# A Nanobody at the Strand Surface of SirA

A glutamine near the start of the target chain lies among strand residues that mix polar and hydrophobic side chains, with helical and loop residues alongside. The target is the sporulation inhibitor of replication protein SirA from Halobacillus, possibly one domain of it, and the binder is a 117-residue nanobody. All structures and binding changes described here are computed predictions, not experimental observations.

Target sequence: MQFAVYAVKRDVTEKYYYKVDLLKRFFEECHNFSSSPIYMNQLDYITTHFSFYDWLKKIHGNHTDLKERLFDCEINYDILDGKNCCCLFQCDSLWQAERVLFQPLRMCDQTFFIIEESGEHYGWISPLISQRLLS

Starting nanobody: QVQLQESGGGLVQAGGSLRLSCKASGISLSFADTTWYRQAPGKERELVALITSRGDTTTVDSVKGRFTISRDNVQNTVYLEMNNLKPEDTAVYYCNAELKLLKLEYWGQGTQVTVSS

Numbering runs sequentially along each chain, without an antibody scheme. Mutations are always in the binder, and each candidate is built on and compared with the current lead, initially the starting nanobody.

## The three binder loops

The first candidate is S28→G + S53→P + L104→F. In CDR1, S28 hydrogen-bonds to target E74; S53 in CDR2 grazes target Q2 and Q90, and L104 in CDR3 grazes target I79 and L80. The variant is predicted to lower affinity and is set aside. It has no reliable pose. Glycine cannot supply the serine's side-chain hydrogen bond, but the mutations cannot be judged separately here.

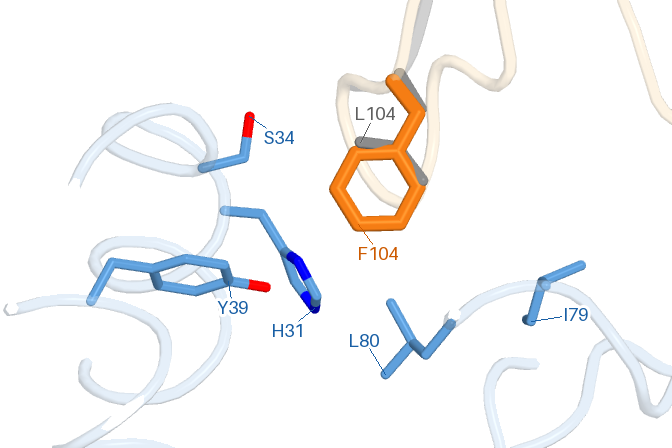
L104→F near target H31, I79 and L80, with the old side chain gray, the new one orange and target residues blue. Here and below, any dashes link polar atoms that lie close in one sampled model; some don't hold up in repeat predictions, and the text doesn't count them.

L101→E + L102→F + L104→M alters CDR3. L101 rests on target Q2, F3, A4, L88 and E117, L102 on H31, I79 and L88, and L104 skims I79 and L80. Predicted binding deteriorates sharply, and the model cannot place the binder with confidence. A carboxylate among hydrophobic residues and beside target E117 is one plausible cause.

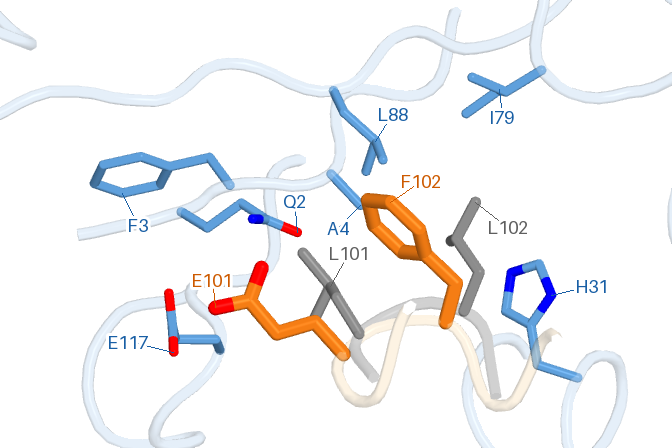
L101→E and L102→F, overlaid on the earlier pose, near target Q2, F3, A4, H31, I79, L88 and E117.

R54→I replaces a CDR2 arginine that has no steady contact with the target. The mutation weakens computed binding and leaves the pose uncertain. Contacts do not explain this, though a positive charge may be useful near target E117.

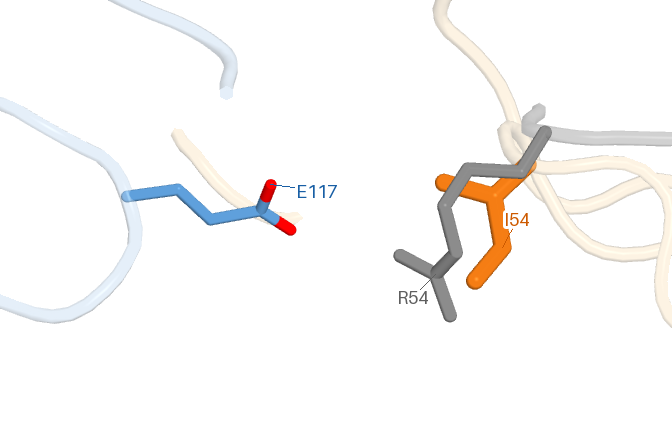
R54→I beside target E117.

F31→Y adds a hydroxyl to the CDR1 ring that lies against target Q2, E74, I75, N76, L88, F89 and Q90; the residue's backbone also hydrogen-bonds to Q2. The predicted effect is unfavorable. No dependable pose emerges, and the site may lack either room or a partner for the hydroxyl.

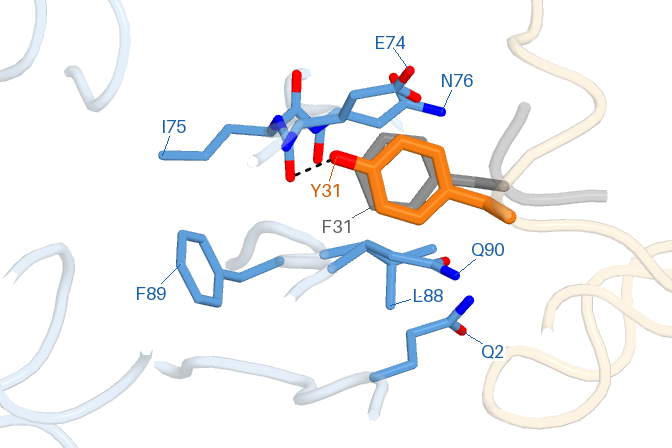
F31→Y among target Q2, E74, I75, N76, L88, F89 and Q90.

L104→G removes the side chain that brushes target I79 and L80. With glycine in place, predicted binding falls and the pose becomes unclear. So light a contact hardly accounts for the loss; leucine may help to shape CDR3.

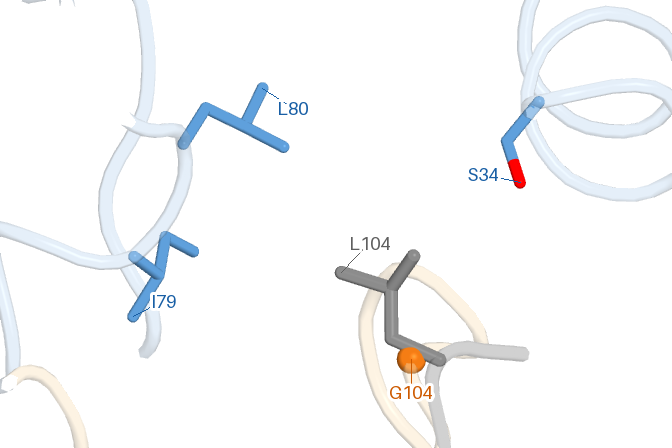
L104→G, overlaid on the earlier pose, near target S34, I79 and L80.

L102→Y puts a phenol where leucine meets target H31, I79 and L88. The model classes it as affinity-preserving, and the current lead is retained. Tyrosine hydrogen-bonds to target Y6 and lies against E28, H31 and I115, while binder K103 loses its hydrogen bond to target N32. The gains and losses appear to cancel.

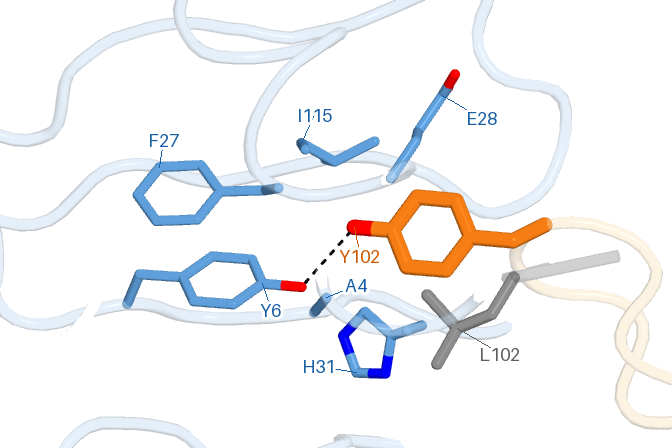
L102→Y, with the old binder overlaid on the new pose, near target Y6, E28, H31 and I115.

## The central strands and their borders

F31→R exchanges the ring lying between target Q2, E74 and L88 for a flexible, charged chain. Computed binding becomes much poorer, with no credible pose. Although target E74 offers an opposite charge, arginine probably cannot replace the ring's hydrophobic packing.

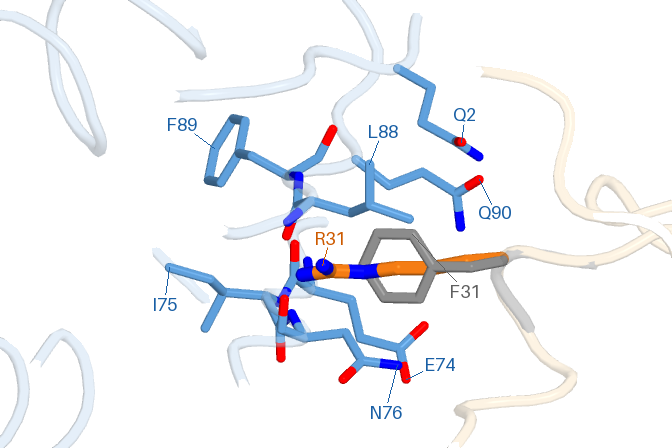
F31→R, overlaid on the earlier pose, among target Q2, E74, L88, F89 and Q90.

The next candidate is G26→L + F31→Y + L101→T. Binder G26 lightly touches target N76 and D78, while F31 and L101 both cover target Q2 and L88. Together the mutations weaken predicted binding, and the placement is unreliable. F31→Y is unfavorable on its own, so little can be inferred about the other two.

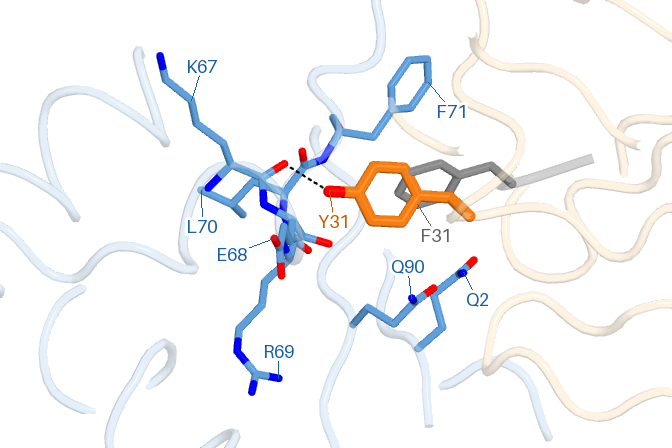
F31→Y with target Q2, K67, E68, R69, L70, F71 and Q90.

In I27→Y + K103→N + L104→N, the original I27 grazes target N76, K103 lies against and hydrogen-bonds to target N32, and L104 brushes I79 and L80. The prediction is strongly unfavorable, without a trustworthy pose. Asparagine may be too short to reach N32 as lysine does, although either accompanying mutation could contribute.

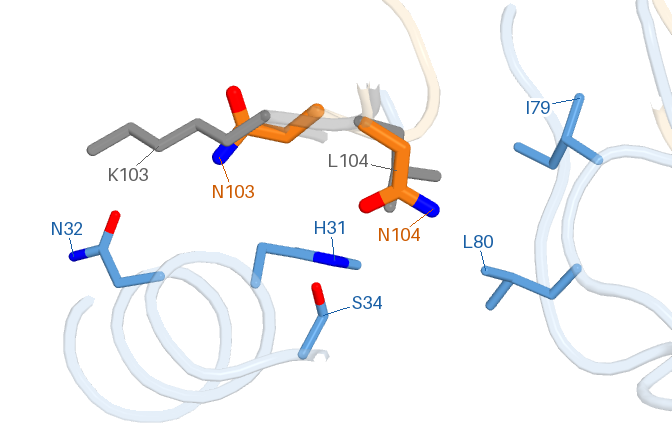
K103→N and L104→N, overlaid on the earlier pose, near target H31, N32, I79 and L80.

G26→F + F31→N + L102→S enlarges the residue beside target N76 and D78 and shrinks those covering the strands around Q2 and the patch of H31, I79 and L88. With these in place, modelled binding drops steeply and no pose is well supported. Replacing two hydrophobic side chains with small polar ones probably strips away much of the packing.

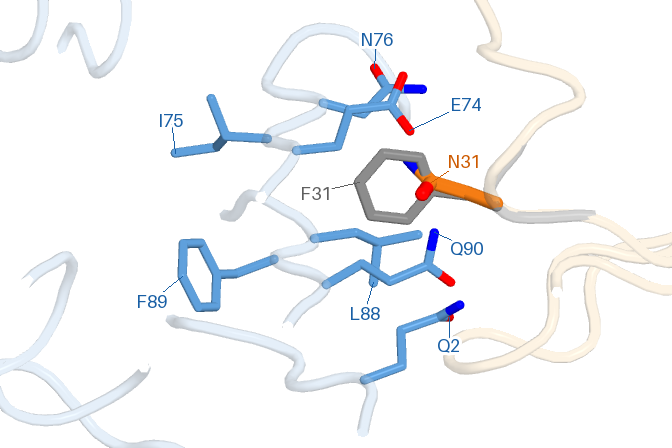
F31→N, overlaid on the earlier pose, among target Q2, E74, L88, F89 and Q90.

L104→F now appears alone, at the light contact with target I79 and L80. It is predicted to reduce affinity, and the binder's position is uncertain. Since glycine also fares worse, leucine's particular shape may suit the loop, but the contacts do not establish why.

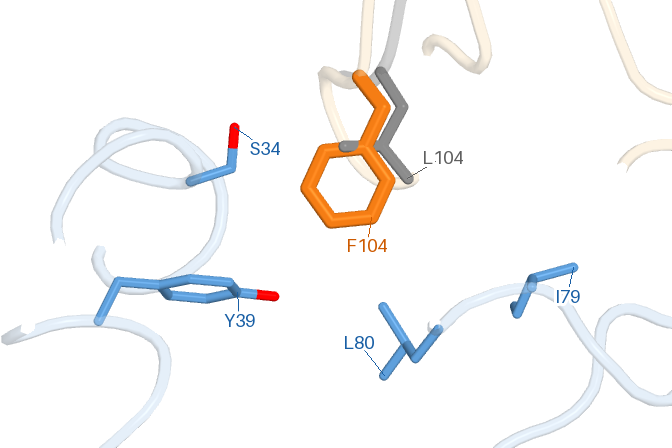
L104→F near target S34, Y39, I79 and L80.

## Around target Q2 and Q90

S53→W replaces the small CDR2 residue that only just reaches target Q2 and Q90. Predicted binding improves, and this candidate becomes the current lead. Tryptophan packs against target M1, Q2 and Q90. Its broad indole probably covers surface that serine leaves exposed, since both methionine and glutamine side chains can lie against an aromatic face.

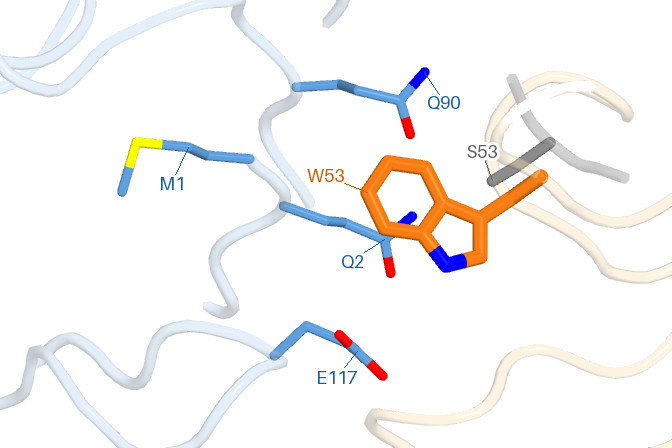
S53→W beside target M1, Q2, Q90 and E117.

With W53 carried forward, F31→H substitutes an imidazole for the phenyl ring against target Q2, L88, F89 and their neighbors. It greatly weakens computed binding, and the pose is unresolved. Aromaticity alone seems insufficient, as histidine is smaller and more polar than phenylalanine.

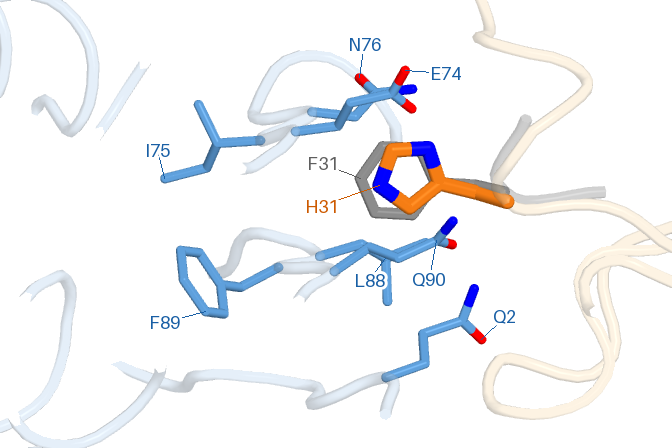
F31→H, overlaid on the earlier pose, among target Q2, E74, L88, F89 and Q90.

F31→W offers a larger ring to the same strand residues. The model judges it unfavorable, so F31 stays. Tryptophan keeps the backbone hydrogen bond to target Q2 and most of the packing, but not the contact with N76. Binder L99 gains contact with target I79, while binder S30 loses its backbone hydrogen bond to target Q90. The extra bulk may shift CDR1 out of its preferred fit.

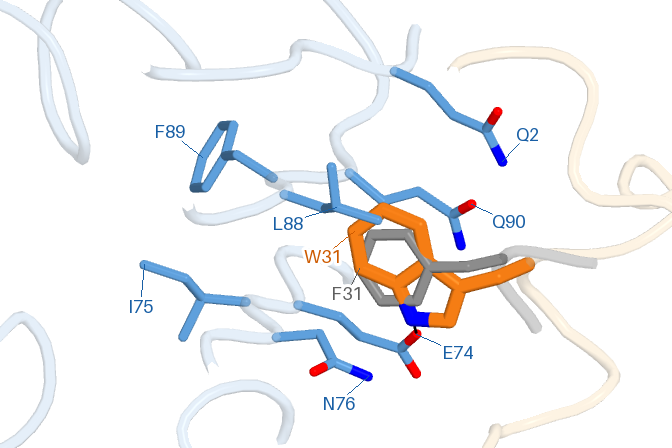
F31→W among target Q2, E74, I75, N76, L88, F89 and Q90.

## The loop at target I79

In L29→F + R54→K + Y106→W, neither L29 nor R54 steadily contacts the target, and Y106 in CDR3 grazes target I79. With these mutations in place, predicted binding rises, and the candidate becomes the current lead. W106 packs against I79, whereas F29 and K54 make no steady contact. Binder I27 also settles against I79, G26 gains a backbone hydrogen bond to target N76, and W53 reaches target E117, while F31 loses contact with N76. Better burial of I79 is a plausible explanation, but no single mutation can take the credit.

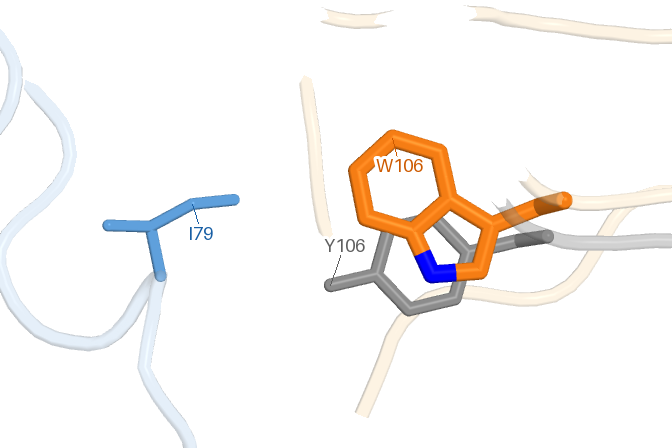
Y106→W beside target I79.

## The assembled interface

The best design overall carries L29→F + S53→W + R54→K + Y106→W. It is predicted to bind far better than the starting nanobody, with moderate confidence in the modelled interface.

Final nanobody: QVQLQESGGGLVQAGGSLRLSCKASGISFSFADTTWYRQAPGKERELVALITWKGDTTTVDSVKGRFTISRDNVQNTVYLEMNNLKPEDTAVYYCNAELKLLKLEWWGQGTQVTVSS

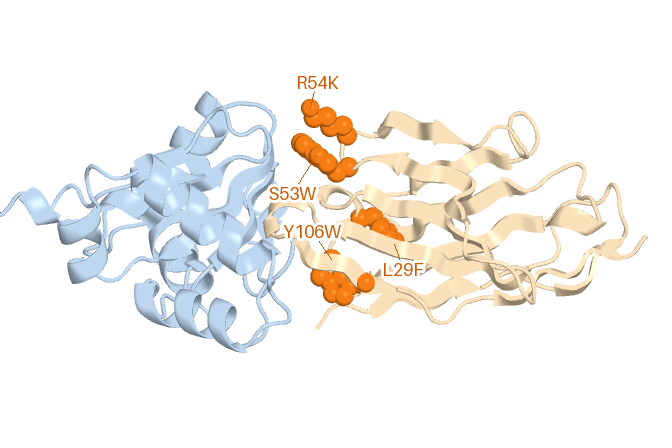
The final complex, with the target pale blue, the binder pale orange and side chains that differ from the start as orange spheres.

## What SirA asks of a binder

The predictions favor phenylalanine at binder position 31, over the strands bearing target Q2, L88 and F89. Larger, more polar and charged replacements all fare worse. Nearby, binder S28 and S30 supply hydroxyls to target E74, and backbone hydrogen bonds reach target Q2, N76 and Q90.

Around this center, the model favors hydrophobic cover. Tryptophan at binder position 53, against target M1, Q2 and Q90, is the only gain isolated to one mutation. Binder L101 covers target F3 and A4, while I27, L99, L102 and W106 gather around target I79. Position 102 also tolerates tyrosine, and K103 provides a long polar link to target N32.

The predictions argue against replacing L104 with glycine or phenylalanine, or placing isoleucine at position 54, where the leads all carry a positive charge. Polar replacements for L101 and the loss of S28 or K103 also look risky, although that evidence comes only from combined mutations.